Biochemist: How does a binder grip a surface where strand backbone and small nonpolar patches lie among polar, charged loops? That is the problem at this site on bacterial cytochrome b6, and our binder is a nanobody.

The target sequence is: MATADQTRRGFLVTLIAALAGAAALGRYLSPTLRRKKALLKVAKADLPVQGALVYRAERVALMREGERVYALSLICTHLGCTVNVTPGDIVCPCHGSSFDRDGRVLKGPADLPLRRLAVEEQGEFFHVLV

The starting nanobody is: QVQLQESGGGLVQPGSSLRLSCAASGFTFSDYAMHWVRQAPGKGPEWVSSINSDGDTKNYATSVKGRFSISRDNPSKTLYLQMNSLRPEDSAVYYCAAVRDDVVFYPWSKGAYRGQGTQVTVSS

In silico complex, binder last:
């Protein structure tokens, strides 16, 4: 029969290997789940102090309001037209839906808010992620 | 060296019309969206209307839609606002502003105005 020290050592080795395997699996899965691809790289100096930059090809606006920096998808939640960002509301030209600056519905036929996209700050840039 | 000069304001009666102009210099006018912003005494600035660089896309604040018409003439570097059916609530100093097409300012803060403005007063 193995000594108590040899049995405890064998258990510890097995436990360390299991924890290492779980950590490796978590690391392998986590980068895929946590790391979104960068859609846009926007210089901080280009974003108005209060306002938006509109990227019509990507159908995204990068917004700044006070200390908040956030991104909105410009895909109307009714039928997918590109919405127009104005200093007033965000308006859909197709069927007259409108949204506030946070992307919440003000007037239908759309009944869901505009999608928000993740924004990360890295050095002198904002990165809009998908 | 960027200069924007508003003109065409005045004192008028309710129901009257006015046409505002904004003469631009010192930048490539045809590359910029143009905006009208107004400010009444004791109130914050209010966005009125915008037109993109090509003139294809025009937007209006709800308070003026159907009464005001924005236009531009890129060869003469001039922005216009035709104001019809004027109301006392339209009384304000009117300013024009130039921004790149992809930029929107909120709200029309101290940094958004470009000229001295032109006074519009609608009074019985």
């Amino acid at each position: 029969m193995a000594t108590a020290d040899q049995t405890r050592r064998g258990f510890l080795v097995t436990l360390i290997a299991a924890l290492a395997g779980a950590a490796a699996l978590g690391r392998y899965l986590s980068p895929t789940l946590r790391r979104k691809k960068a859609l846009l790289k926007v210089a901080k100096a280009d974003l108005p102090v209060q306002g938006a930059l509109v990227y019509r090809a990507e159908r995204v606006a990068l917004m700044r309001e006070g200390e908040r920096v956030y991104a909105l998808s410009l895909i109307c939640t009714h039928l997918g037209c590109t919405v127009n960002v104005t200093p007033g509301d965000i308006v859909c030209p197709c069927h007259g839906s409108s949204f506030d600056r946070d992307g919440r519905v003000l007037k239908g036929p759309a009944d869901l808010p505009l999608r928000r996209l993740a924004v990360e700050e890295q050095g002198e840039f904002f990165h809009v992620l998908v | 060296q960027v200069q924007l000069q508003e003109s065409g304001g005045g004192l008028v009666q309710p129901g009257s019309s006015l046409r505002l102009s904004c003469a631009a210099s010192g930048f490539t006018f045809s590359d910029y969206a143009m905006h009208w912003v107004r400010q009444a005494p004791g109130k914050g600035p209010e966005w009125v209307s915008s037109i993109n660089s090509d003139g294809d896309t025009k937007n209006y604040a709800t308070s003026v839609k159907g009464r005001f018409s924005i236009s531009r003439d890129n060869p003469s570097k001039t922005l216009y606002l035709q104001m019809n059916s004027l109301r006392p609530e339209d009384s304000a100093v009117y300013y024009c502003a130039a921004v790149r097409d992809d930029v929107v300012f909120y709200p029309w803060s101290k940094g958004a105005y470009r000229g001295q403005g032109t006074q519009v007063t609608v009074s019985s």

Structural biologist: All the structures and binding effects we discuss are computed, not measured. Numbering runs sequentially along each chain, not by an antibody scheme. In the binder's CDR3 loop, Asp102, Val104 and Tyr106 make backbone hydrogen bonds with target Val54, Ala52 and Gln50, respectively. Binder His35, Trp47 and Trp108 gather around target Pro87. Each step edits the reference, meaning the best design so far, and is judged against it.

Biochemist: Would Y106G hurt how this binder sticks to the target?

Structural biologist: Yes, it's predicted to hurt badly. Binder Tyr106 lies against target Gln50, Gly51, Met63, Pro87 and Arg101, whereas the glycine variant cannot be placed reliably. Removing the side chain probably costs packing and loosens the loop.

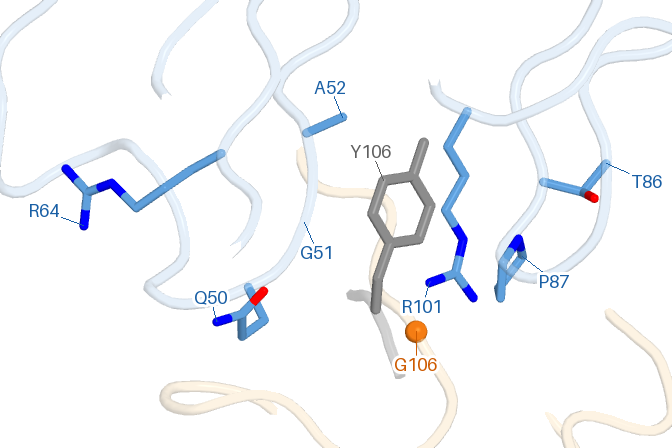
Y106G overlaid on the reference pose, with the old side chain gray, the new residue orange, and target residues including Gln50, Pro87 and Arg101 blue. In every panel, a dashed line is a polar contact in that particular model; the text follows the consensus of the predictions, so the two can differ.

Biochemist: Could N59S, in CDR2, weaken the interaction?

Structural biologist: Yes, it's expected to weaken it. Binder Asn59 rests against target Thr86, and with serine the binding arrangement becomes uncertain. Serine stays polar but may be too short.

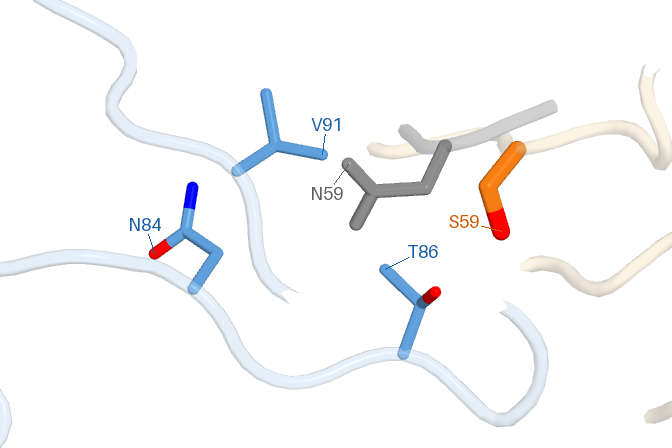
N59S beside target Asn84, Thr86 and Val91.

Biochemist: If we swap in Y106D, does the binder hold on any differently?

Structural biologist: Yes, it's expected to lose much of its hold, and no dependable complex emerges. Aspartate might seem a partner for target Arg101, but a short, charged group probably cannot replace tyrosine's broad packing.

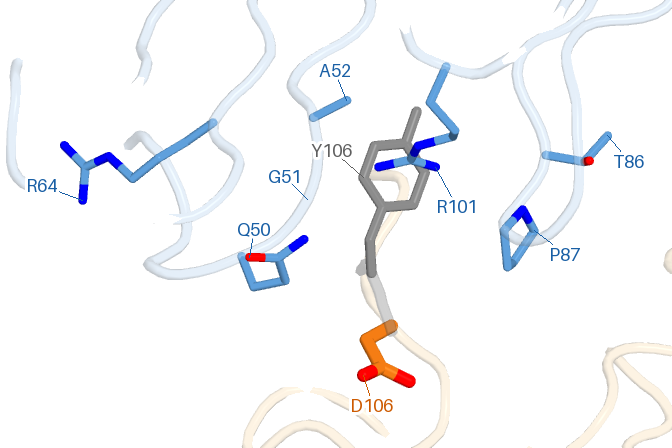
Y106D near target Gln50, Pro87 and Arg101.

Biochemist: Would V104K hurt binding?

Structural biologist: Yes, severely, by prediction. Binder Val104 nestles against target Val85, Thr86 and Pro87. The lysine variant's contacts are uncertain, but a long, charged chain plausibly suits that compact patch poorly.

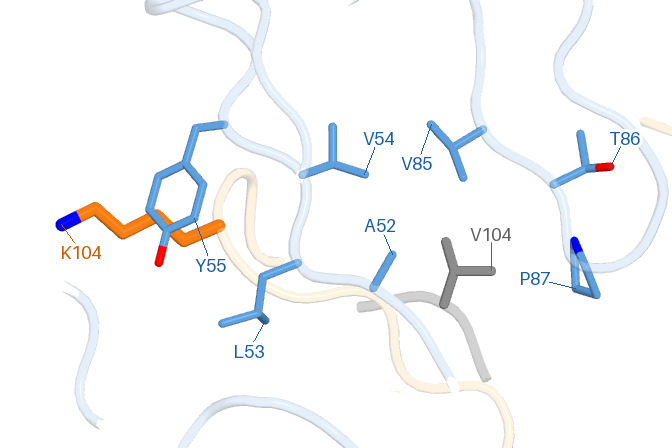
V104K overlaid on the reference pose, with target Ala52, Val85, Thr86 and Pro87.

Biochemist: Could the opposite charge, V104E, weaken the interaction?

Structural biologist: Yes, it's predicted to weaken it greatly, again leaving no trustworthy placement. Either charge would presumably pay to shed water where valine meets target Val85 and Pro87.

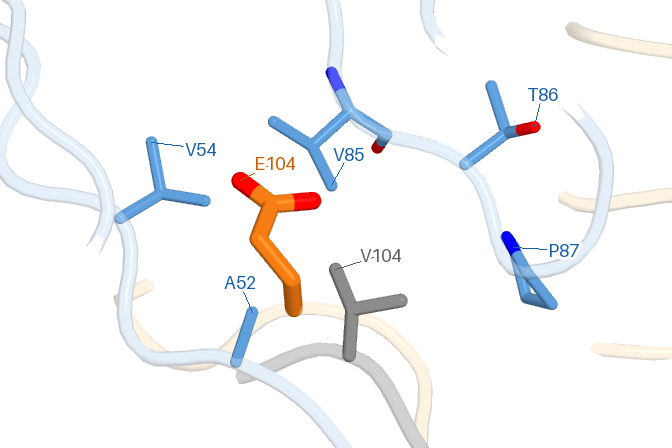
V104E overlaid on the reference pose, with target Ala52, Val85 and Pro87.

Biochemist: With Y106E, does the binder hold on differently?

Structural biologist: Yes, its predicted hold is far weaker, and its position is unresolved. Glutamate reaches farther than aspartate, yet apparently still cannot stand in for tyrosine against target Met63 and Pro87.

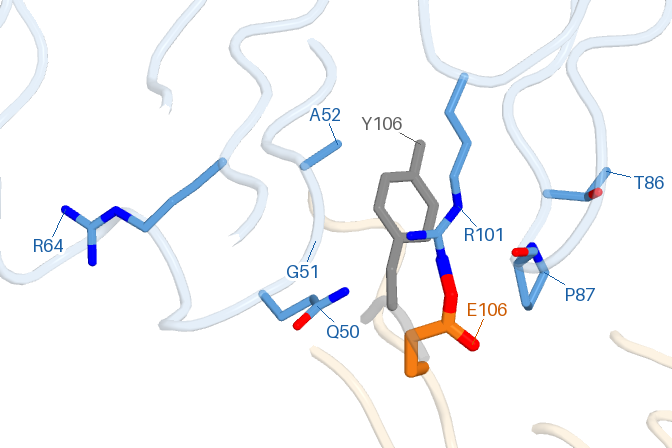
Y106E near target Gln50, Pro87 and Arg101.

Biochemist: Would N59Q hurt how it sticks?

Structural biologist: Yes, it's predicted to hurt a great deal. Glutamine keeps the amide of binder Asn59 but adds a carbon beside target Thr86, and the complex no longer settles into a clear arrangement. With serine also worse, asparagine's particular reach may matter.

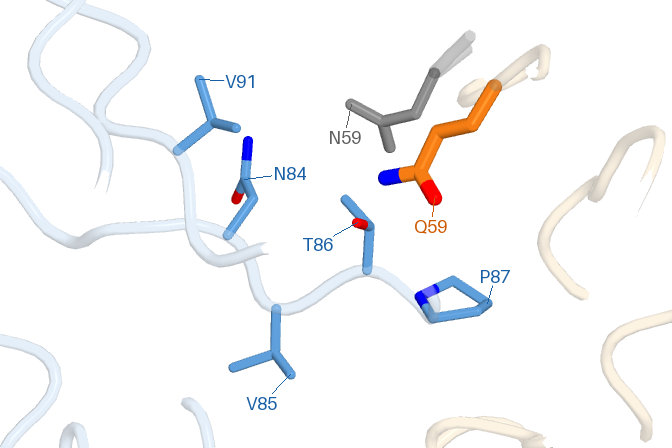
N59Q beside target Asn84, Thr86 and Pro87.

Biochemist: Could Y106A weaken the interaction?

Structural biologist: Yes, the modelled interaction is much weaker. Tyrosine's spread of contacts gives way to an uncertain fit. Alanine is neutral and less flexible than glycine, so lost bulk seems to be a problem in itself.

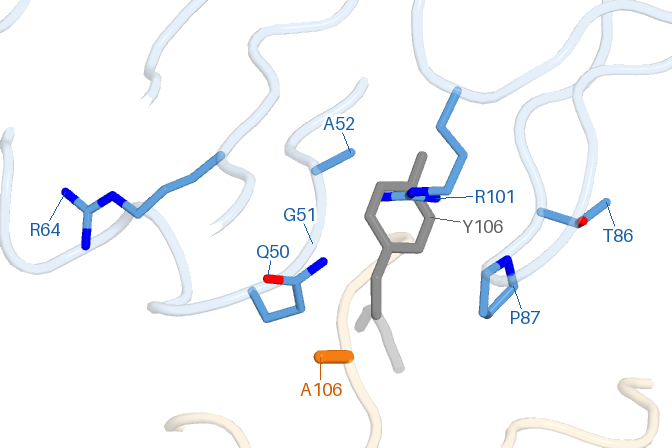
Y106A near target Gln50, Pro87 and Arg101.

Biochemist: If we swap in V104A, does the hold change?

Structural biologist: Yes, the binder is expected to lose much of its grip. Its placement is unreliable, but alanine's single methyl probably cannot fill the space valine occupies against target Val85, Thr86 and Pro87.

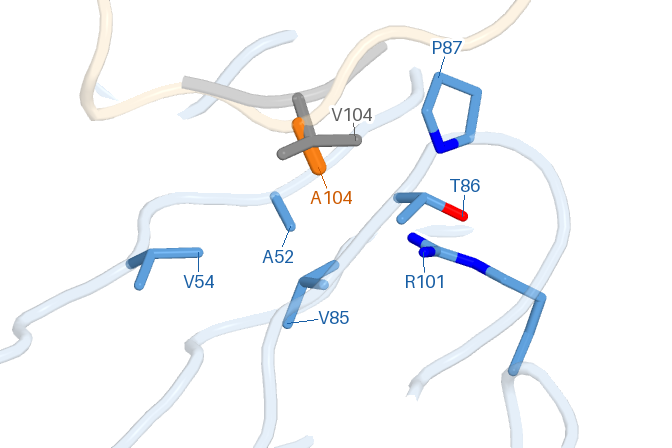
V104A near target Ala52, Val85, Thr86 and Pro87.

Biochemist: Would V104M hurt binding?

Structural biologist: Yes, predicted binding falls sharply, with no convincing geometry to inspect. Methionine is nonpolar like valine, but longer and unbranched. Together with the other edits here, that suggests the patch around target Val85 selects for shape as well as greasiness. The starting design remains the reference.

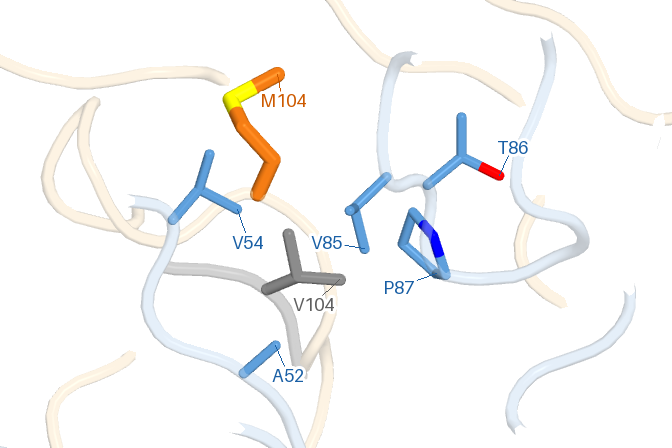
V104M overlaid on the reference pose, with target Ala52, Val85 and Pro87.

Biochemist: Could D102G weaken the interaction?

Structural biologist: Unlikely; it's predicted to strengthen it, and this variant becomes the reference. Binder Gly102 keeps the backbone hydrogen bond that aspartate makes with target Val54. Two hydrogen bonds appear elsewhere, from binder Asn59 to target Asn84 and from binder Tyr106 to the backbone of target Thr86. Glycine's backbone freedom may let the whole binder seat better, and shedding a charge may also help.

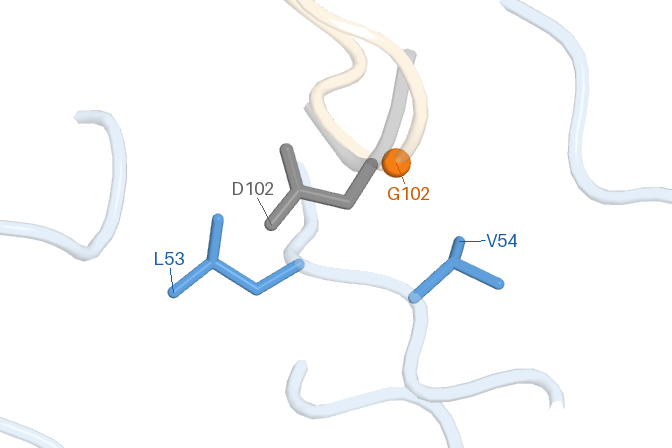
D102G beside target Leu53 and Val54.

Biochemist: If we then swap in G102A, does the binder hold on any differently?

Structural biologist: Yes, its computed hold is far weaker. Glycine pairs with target Val54, whereas the alanine variant has no reliable position. Since alanine is also uncharged, glycine's advantage probably comes from its flexibility or lack of a side chain, rather than charge removal alone.

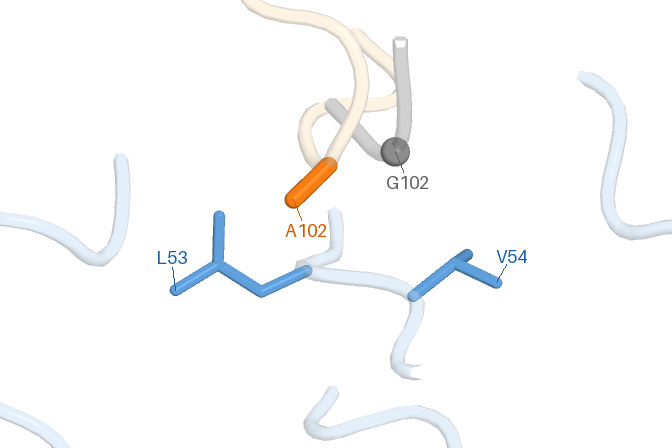
G102A beside target Leu53 and Val54.

Biochemist: Would Y106F hurt how it sticks?

Structural biologist: No, it's predicted to help, actually, and Phe106 joins Gly102 in the reference. Losing the hydroxyl costs the hydrogen bond to target Thr86, but the backbone bond to target Gln50 stays. The ring still meets target Gly51, Pro87 and Arg101, and trades packing against Gln50 for Ala52, Met63, Glu65 and Val85. Binder Asn59 also closes on target Asn84, and binder Val104 on target Thr86. A ring with no polar tip to satisfy may settle more snugly.

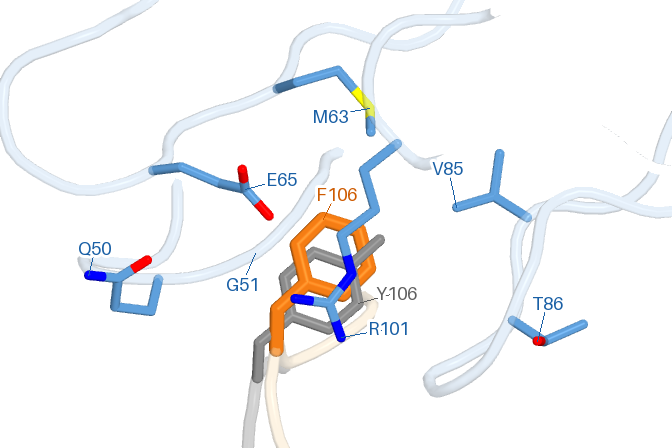
Y106F among target Gln50, Met63, Glu65, Val85 and Arg101.

Biochemist: Could F106M weaken the interaction?

Structural biologist: Unlikely; the predicted interaction is stronger, so the reference now carries Gly102 and Met106. Methionine keeps the backbone bond to target Gln50 and the contacts with target Pro87 and Arg101. It gives up the ring's other contacts and touches target Thr86 and Asp89, while binder Val103 comes against target Pro48. An aromatic ring is apparently unnecessary, and a flexible nonpolar chain may follow this target loop more closely.

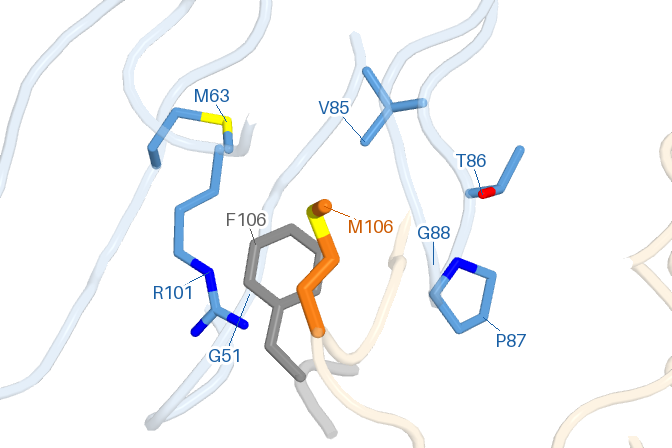
F106M among target Met63, Thr86, Pro87 and Arg101.

Biochemist: With N59I, does the binder hold on differently?

Structural biologist: Yes, it's expected to hold far less well. In the reference, binder Asn59 hydrogen bonds to target Asn84 and lies against both that residue and target Thr86. The variant's contacts cannot be trusted, but isoleucine's side chain cannot form that bond, and its branching may fit poorly.

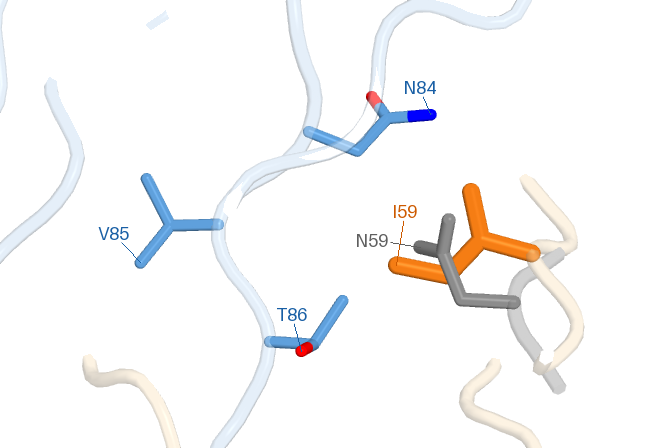
N59I beside target Asn84, Val85 and Thr86.

Biochemist: Would V103Y hurt binding?

Structural biologist: Yes, it's predicted to hurt badly. Binder Tyr103 keeps valine's contact with target Pro48, adds target Leu53, and hydrogen bonds to the backbone of target Asp46. However, binder Met106 loses its backbone bond to target Gln50 and its packing against target Pro87 and Asp89. Accommodating the ring may pull the rest of CDR3 out of place, outweighing the local gains.

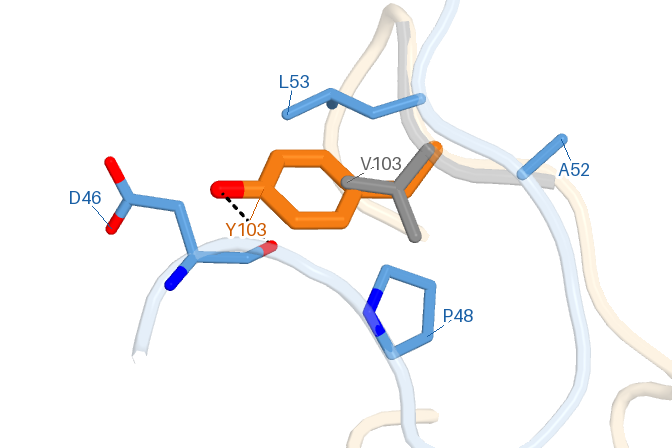
V103Y near target Asp46, Pro48 and Leu53.

Biochemist: Could F105Y weaken the interaction?

Structural biologist: Yes, the computed interaction is far weaker. Either ring rests on target Pro48, and binder Val103 gains a contact with target Leu53. But binder Met106 parts from target Asp89, and binder Trp108 from target Pro87. The hydroxyl may shift the loop, though these changes don't fully explain so large a loss.

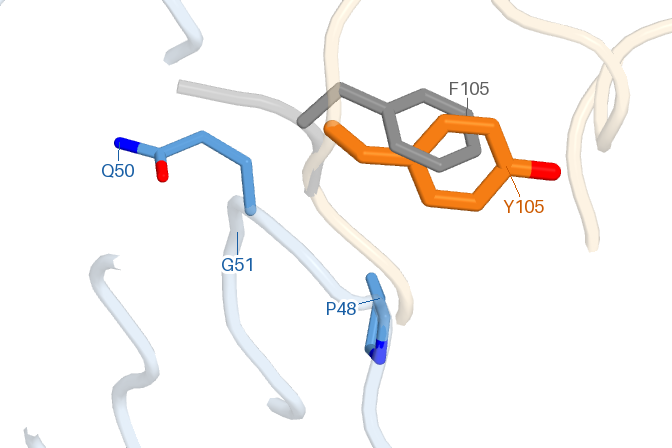
F105Y near target Pro48, Gln50 and Gly51.

Biochemist: If we swap in R100K, does the hold change?

Structural biologist: Yes, the predicted hold drops steeply. Binder Arg100, in CDR3, only grazes target Asp46, and lysine keeps the charge but makes no consistent target contact. The contacts don't account for the size of this effect; arginine might help shape the loop.

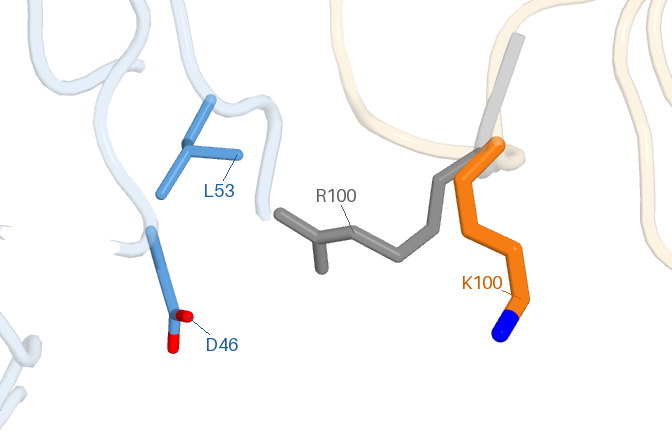
R100K near target Asp46 and Leu53.

Biochemist: Which design comes out best overall?

Structural biologist: The one carrying D102G and Y106M, the latter reached through phenylalanine. It is predicted to bind far better than the start, and its interface is modelled with confidence.

Its sequence is: QVQLQESGGGLVQPGSSLRLSCAASGFTFSDYAMHWVRQAPGKGPEWVSSINSDGDTKNYATSVKGRFSISRDNPSKTLYLQMNSLRPEDSAVYYCAAVRDGVVFMPWSKGAYRGQGTQVTVSS

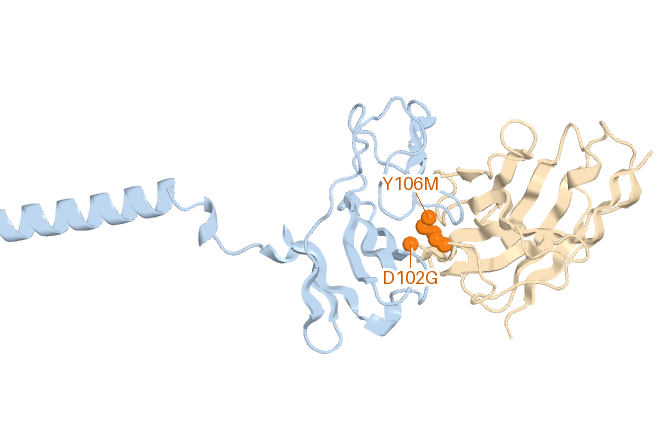
The whole final complex, with the target pale blue, the binder pale orange, and the edits D102G and Y106M as orange spheres.

Biochemist: So what does this target want from a binder?

Structural biologist: The predictions favor a CDR3 whose backbone pairs with target Val54, Ala52 and Gln50 through binder positions 102, 104 and 106. They prefer glycine at 102, compact, branched valine at 104, and a sizeable nonpolar side chain at 106, where methionine leads phenylalanine and then tyrosine. Binder Asn59 supplies a short amide beside target Asn84, while binder His35, Trp47 and Trp108 surround target Pro87, though no step tests those three.

They also favor keeping binder Val103 and Phe105 against target Pro48, and arginine at binder position 100. They argue against charged or tiny side chains at 104 and 106, methionine at 104, alanine at 102, serine, glutamine or isoleucine at 59, and tyrosine at 103 or 105.